Student: The target is a bacterial HEPN domain-containing protein: MDVLDVDQEKGLLARLYEALALGKKQDAFEFLALSERHYIESRWSDCIANCRKFLELTLQEGALALSLAKQKNFPPESVERPVEVRQFLEREGLIEKKERESLDKIYGLLSHTGSHPYMAEKDQARLLRQLSMTLSQFVLLRLEGALR

The starting minibinder is: RRRRRRKKEERRRKKRKMLEEIIDVLEVFIEAFEKAEKRDPDNEEQKKALSYIKNRLKRRIEAVKDNNFDDFFSSPRRRRRRRRRKDDDS

Structure prediction before any mutation:
């Protein structure tokens, strides 16, 4: 695959969404499909924006599943705030502090790249898309283990 | 003049900082994937996926450390700079 080699990664993400009964699967995978379409069309910033939306929605749905399964308090207003979602995942022990700090860095790169001095380029879009999928896989694999 | 030189140096510094942050993130998650492999050793499908992702991350770290994004994404058409390939003696 000359654009993105992600069939195995998408298959794992789809399995995890199903296994965890996560909401918004159709919306999340539309963001992923849009990111791929924009990458093919050389719209690097649009590709990256959809990668951010995919990562944000995936972590949001993961946090909701964790909150429900463990009967933890995760206020509805916090669900729409990506920083609070990541903090909740750390607070509940799903991810470690270093992992949450690393997610914060990736969120910064995803948000900043469109106006960053390096500007959105093909290599950046490809790298950031793969990181968004990989980090989503990590969190969902941790969630699957935690909810056994 | 001096302003142009400062902007050029600042851009290079920001690029280096971005690469260092990416390496740090990748190393954190390689360790995390290694731990995840041990949690459910009998799940062959999961183990295979985790190993694939981990090895892909390791390759990306090597490419980023070499400051060689084109090799990182397998773009052989872009050889304007003669990058050193690993010498293959085999």
């Amino acid at each position: 695959m000359d654009v993105l080699d992600v069939d195995q990664e998408k298959g794992l993400l789809a399995r995890l969404y199903e296994a965890l009964a996560l909401g918004k699967k159709q919306d999340a995978f539309e963001f992923l499909a849009l990111s791929e379409r924009h990458y093919i069309e050389s719209r690097w910033s649009d590709c990256i924006a959809n990668c951010r939306k995919f990562l944000e929605l995936t972590l949001q749905e993961g946090a909701l599943a964790l909150s429900l399964a463990k009967q933890k308090n995760f206020p509805p207003e916090s669900v729409e705030r990506p920083v609070e979602v990541r903090q909740f995942l750390e607070r509940e022990g799903l991810i470690e502090k270093k992992e949450r700090e690393s997610l914060d860095k990736i969120y910064g790169l995803l948000s900043h790249t469109g106006s960053h001095p390096y500007m959105a380029e093909k290599d950046q879009a490809r790298l950031l898309r793969q990181l968004s999928m990989t980090l989503s896989q990590f969190v969902l694999l941790r969630l699957e283990g935690a909810l056994r | 003049r001096r302003r142009r030189r400062r902007k050029k140096e600042e851009r290079r510094r920001k690029k280096r900082k971005m690469l260092e942050e990416i390496i740090d993130v990748l190393e954190v998650f390689i360790e995390a994937f290694e731990k995840a492999e041990k949690r459910d050793p009998d799940n062959e499908e999961q183990k295979k996926a985790l190993s694939y992702i981990k090895n892909r991350l390791k390759r990306r770290i090597e490419a980023v450390k070499d400051n060689n994004f084109d090799d990182f994404f397998s773009s052989p058409r872009r050889r304007r700079r003669r990058r050193r390939r690993k010498d293959d003696d085999s």

Tutor: All structures and binding outcomes here are computational estimates, and none has been measured.

Student: What does p.Lys35Met do? The binder's Lys35 forms a salt bridge with target Glu96.

Tutor: The design ranks about the same, so the baseline, the best design so far, stands. Methionine finds no lasting partner, suggesting that the bridge is dispensable.

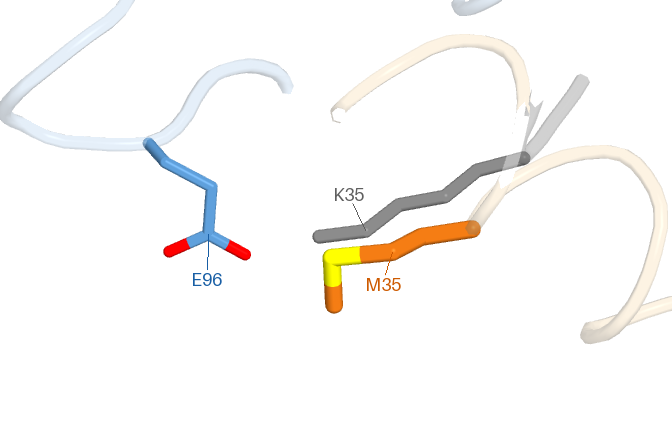
The p.Lys35Met substitution near Glu96, with the old side chain gray, the new one orange and target residues blue. Dashes in these pictures mark polar contacts in a single prediction; the text goes by what most predictions agree on, which may be fewer bonds.

Student: How about p.Phe29Tyr with p.Arg56Gln? Phe29 nestles among target Glu99, Ser102, Leu103, Leu135 and Phe138, while Arg56 pairs with target Glu9.

Tutor: Predicted affinity holds steady. Tyr29 keeps most of those neighbors and hydrogen-bonds to Glu99's backbone, while Gln56 loses the salt bridge. The effects may be small or may cancel.

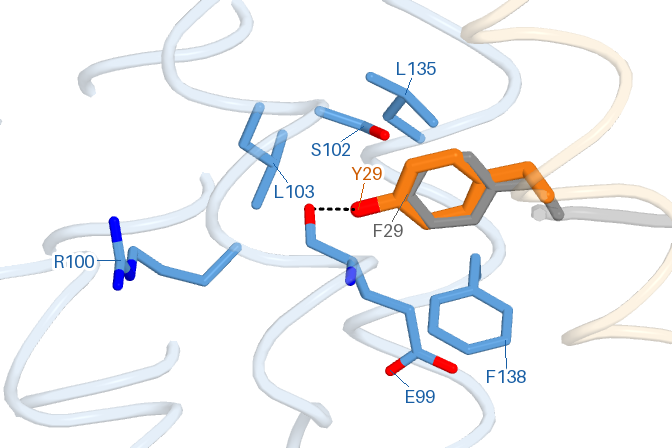
The p.Phe29Tyr substitution among Glu99, Ser102, Leu103, Leu135 and Phe138.

Student: And p.Phe29Gln in that same pocket, with p.Ile53Asn, where isoleucine rests against target Gln137?

Tutor: Again the ranking is level. Gln29 retains only Leu135 and Phe138, and Asn53 just grazes Gln137. The contacts don't explain why thinner packing is tolerated.

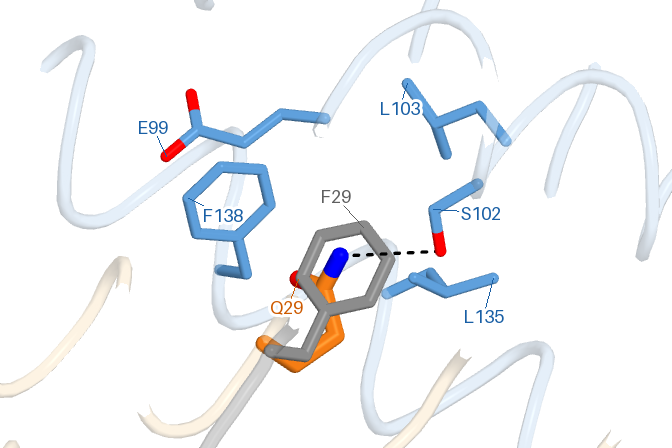
The p.Phe29Gln substitution with Glu99, Ser102, Leu103, Leu135 and Phe138.

Student: What about p.Glu21Asn? Glu21 has no regular target partner.

Tutor: The modelled interaction is essentially unchanged. Asn21 has none either, so the charge probably matters little.

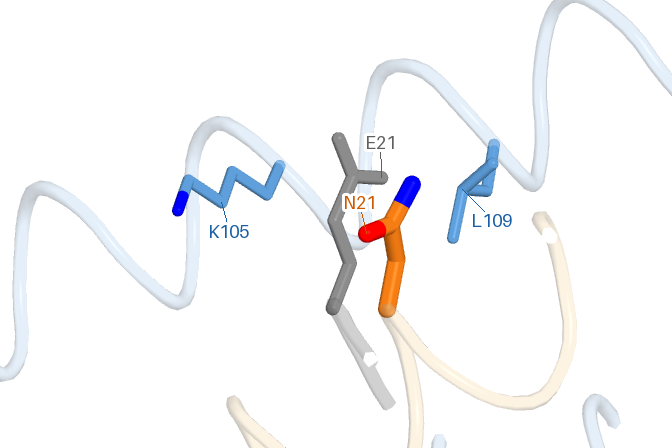
The p.Glu21Asn substitution near Lys105 and Leu109.

Student: Next come p.Ala32Val and p.Asp70His. Ala32 touches target Glu99 and Phe138, while Asp70 makes no consistent contact.

Tutor: They perform like the baseline in silico. The binder shifts, but Val32 keeps alanine's partners and His70 finds none, so the extra bulk apparently adds nothing.

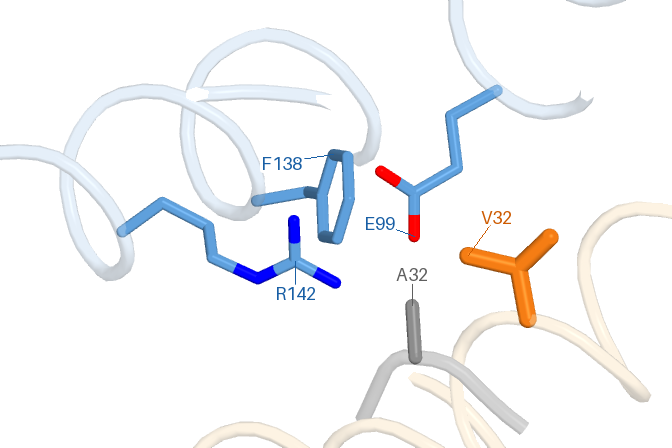
The p.Ala32Val substitution beside Glu99, Phe138 and Arg142.

Student: What if p.Ala32Gly takes away that methyl group next to Glu99 and Phe138?

Tutor: The design ranks better and becomes the baseline. Gly32 only brushes target Phe138 and Arg142, and the binder repositions. Glycine usually destabilizes helices, but here it may let the first helix settle more comfortably against the target.

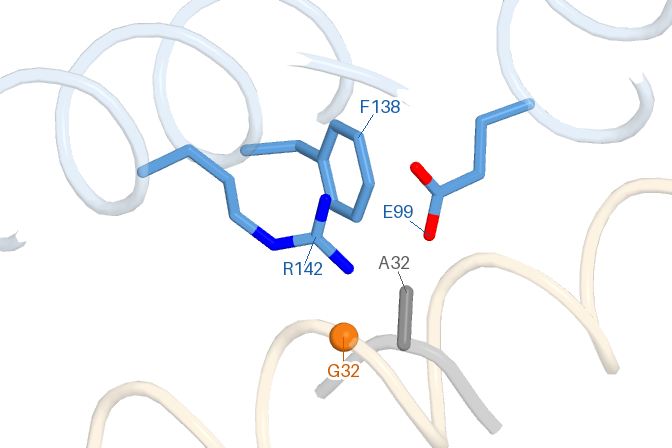
The p.Ala32Gly substitution beside Glu99, Phe138 and Arg142.

Student: On that baseline, what do p.Val25Gly and p.Lys35Arg do? Val25 meets target Ser102 and Ile106, and Lys35 now lies near the like-charged target Arg142.

Tutor: Predicted affinity stays similar. In a shifted pose, Gly25 scarcely reaches Ser102, while Arg35 bridges to target Glu96 and Glu99. Charge pairing may offset the lost packing.

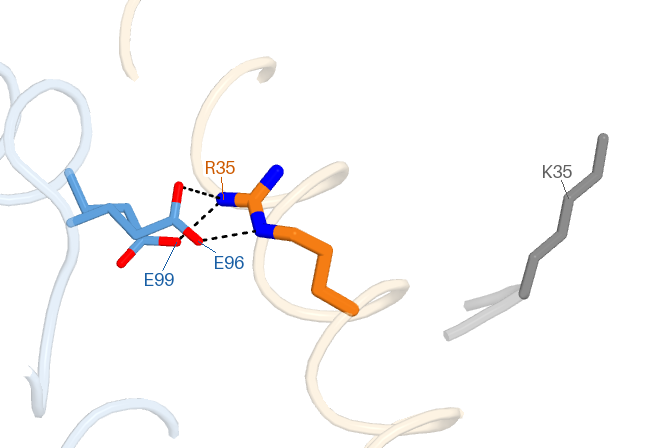
The p.Lys35Arg substitution with Glu96 and Glu99, the old binder overlaid on the new pose.

Student: And p.Arg39Lys with p.Tyr52Ile? Binder Arg39 leans on target Gly145, and Tyr52 skims target Asp5 and Gln8.

Tutor: The ranking hardly moves. The pose shifts, Lys39 loses touch and Ile52 only grazes Gln8. Neither original side chain seems essential.

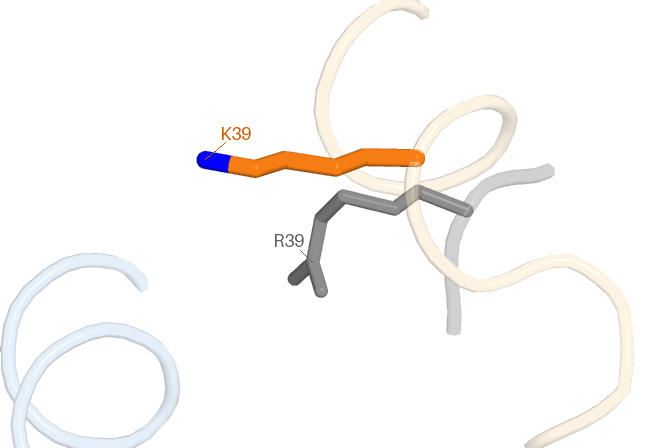
The p.Arg39Lys substitution, with the old binder overlaid on the new pose and no target residue close enough to draw.

Student: Leu50 sits against target Leu141. What happens with p.Leu50Phe?

Tutor: No real change in affinity is expected. Phe50 meets the same leucine as the binder adjusts, so either hydrophobic side chain appears adequate.

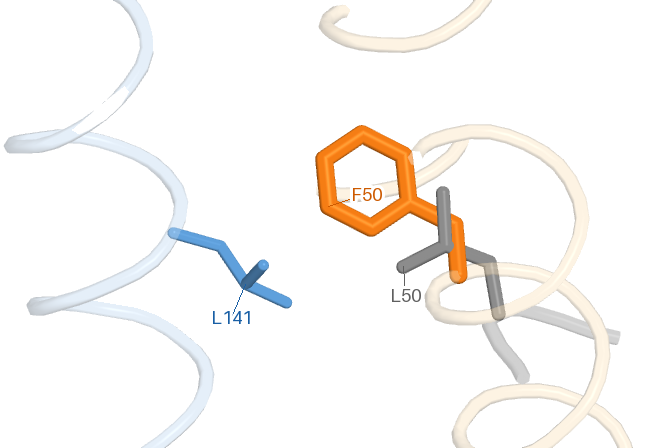
The p.Leu50Phe substitution against Leu141, the old binder overlaid on the new pose.

Student: How do p.Phe29Lys and p.Gln46Val fare? Phe29 contacts target Ser102, Leu103, Leu135 and Phe138, and Gln46 hydrogen-bonds to target Arg15.

Tutor: The pair ranks far worse, and the binder can't be placed reliably. Burying a charge in a largely hydrophobic pocket is a plausible cause, since uncharged tyrosine and glutamine are tolerated there. But valine can't make Gln46's side-chain hydrogen bond, and this round doesn't separate the two.

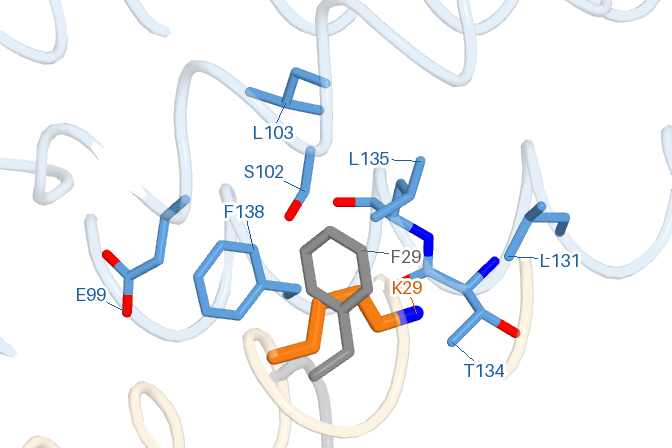
The p.Phe29Lys substitution with Leu103, Leu131, Leu135 and Phe138.

Student: What of p.Arg11Glu and p.Tyr52Met? Arg11 is only just within reach of target Tyr118, as Tyr52 is of Asp5 and Gln8.

Tutor: The modelled interaction is about as strong as before. Glu11 rests on Tyr118 and Met52 on Gln8, but binder Met18 leaves Tyr118, perhaps making an even trade.

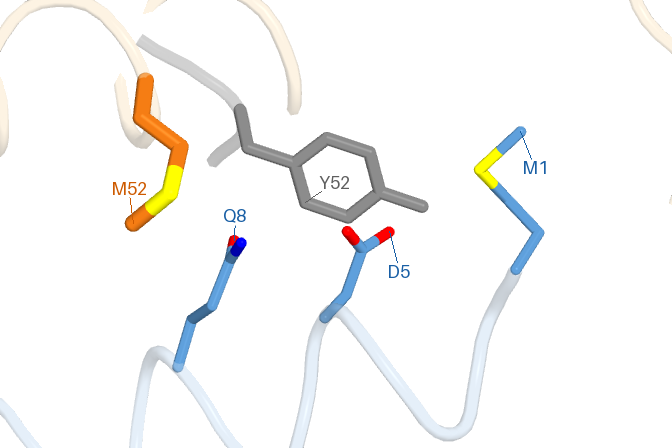
The p.Tyr52Met substitution near Met1, Asp5 and Gln8.

Student: Consider p.Val25Phe with p.Tyr52Trp, replacing the valine against Ser102 and Ile106 and the tyrosine skimming Asp5 and Gln8.

Tutor: That design underperforms in silico. Yet Phe25 adds target Lys105, while Trp52 lies against Asp5, Gln8 and Glu9 and hydrogen-bonds to Gln8. The added contacts don't explain the decline; either larger side chain might hinder the overall fit.

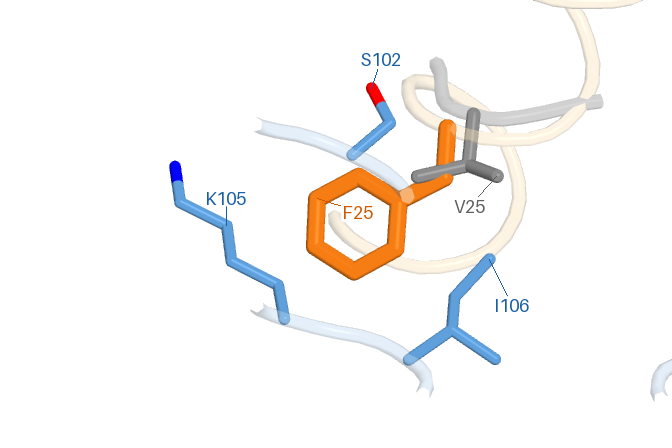
The p.Val25Phe substitution beside Ser102, Lys105 and Ile106.

Student: And p.Phe73His? This loop residue touches target Met119, Asp123, Arg126 and Leu127, with a backbone hydrogen bond to Arg126.

Tutor: It ranks alongside the baseline. With the binder shifted, His73 meets target Tyr39 and hydrogen-bonds to target Arg129. Such easy swapping of partners suggests the loop is no fixed anchor.

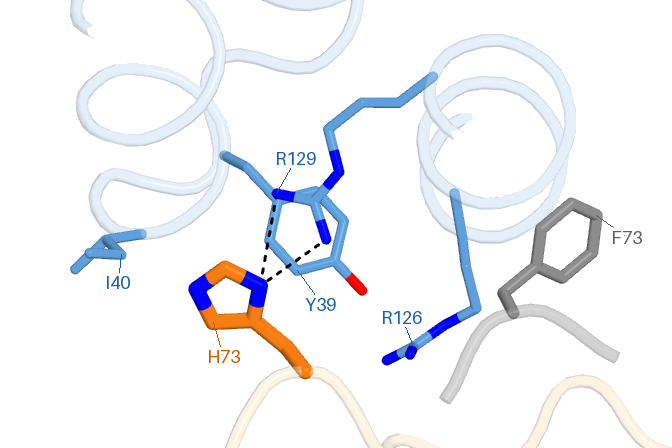
The p.Phe73His substitution near Tyr39, Arg126 and Arg129, the old binder overlaid on the new pose.

Student: What about p.Phe33Ser with p.Tyr52Ala? Phe33 covers target Thr134, Gln137, Phe138 and Leu141, and Tyr52 still skims Asp5 and Gln8.

Tutor: Predicted affinity increases greatly, making this the new baseline. Ser33 hardly touches Phe138 and Ala52 has no steady partner. The binder moves, however: its Gln46 hydrogen-bonds to Leu141's backbone, and its Arg56 to Gln137. Removing bulk may let the helices seat better, though neither substitution can take the credit alone.

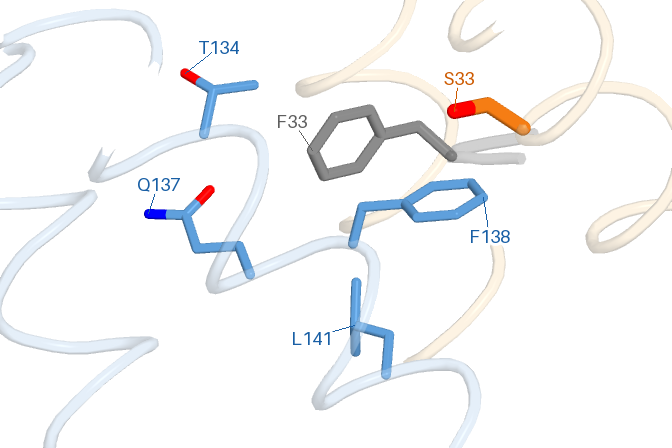
The p.Phe33Ser substitution with Thr134, Gln137, Phe138 and Leu141.

Student: From there, how do p.Val25Met and p.Lys35Ala do? Val25 touches target Ser102, Lys105 and Ile106, and Lys35 pairs with Glu96.

Tutor: The modelled interaction gets weaker. Met25 keeps those neighbors and adds a backbone hydrogen bond to Ser102, but Ala35 loses the bridge, and the shifted binder's Lys14 and Lys15 leave target Tyr118. Since losing that bridge is harmless on the starting design, crowding at 25 is the likelier cause, though unproven.

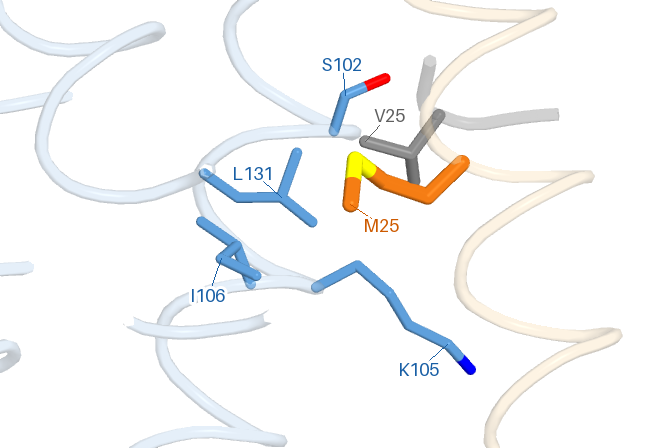
The p.Val25Met substitution among Ser102, Lys105, Ile106 and Leu131.

Student: And p.Met18Lys with p.Arg56Ser? Met18 lies against target His116 and Met119. Arg56 bridges to target Glu9, touches Thr134 and hydrogen-bonds to Gln137.

Tutor: Together they are expected to enhance affinity, and both carry forward. Lys18 and binder Ile22 now rest on target Tyr118, while Ser56 hydrogen-bonds to Glu9 and Thr134. Lysine's long carbon chain may suit the aromatic ring, and serine may supply polar contacts with less bulk, but their shares are unknown.

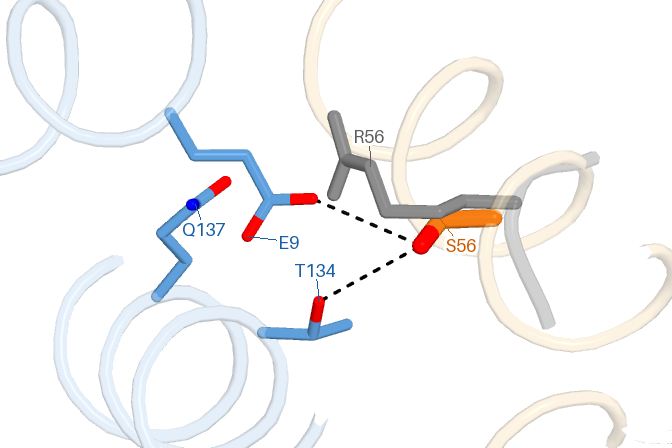
The p.Arg56Ser substitution with Glu9, Thr134 and Gln137.

Student: Which design is best overall?

Tutor: That one, combining p.Met18Lys, p.Ala32Gly, p.Phe33Ser, p.Tyr52Ala and p.Arg56Ser. It ranks far better than the start, with a confidently predicted interface: RRRRRRKKEERRRKKRKKLEEIIDVLEVFIEGSEKAEKRDPDNEEQKKALSAIKNSLKRRIEAVKDNNFDDFFSSPRRRRRRRRRKDDDS

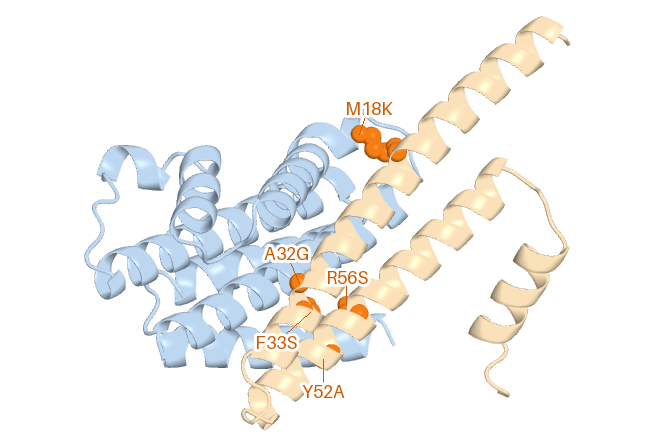
The final complex, with the target pale blue, the binder pale orange and changed side chains as orange spheres.

Student: So what does this target want from a binder?

Tutor: The predictions favor two helices with hydrophobic contacts and little excess bulk. On the first, Phe29 occupies the pocket at target Leu103, Leu135 and Phe138, a modest Val25 meets target Ile106, and Lys15, Lys18, Leu19 and Ile22 gather around target Tyr118. On the second, Leu50, Ile53 and Leu57 cover the target's stretch from Thr134 to Leu141, flanked by hydrogen bonds from Gln46 and Ser56. Binder Arg59 and Arg60 pair with target Asp5 and Asp2, though no round tests them.

They also favor small residues at binder positions 32, 33, 52 and 56, with only Gly32 tested alone. They argue against a charge at 29, large side chains at 25 and tryptophan at 52, although all of those warnings come from paired substitutions.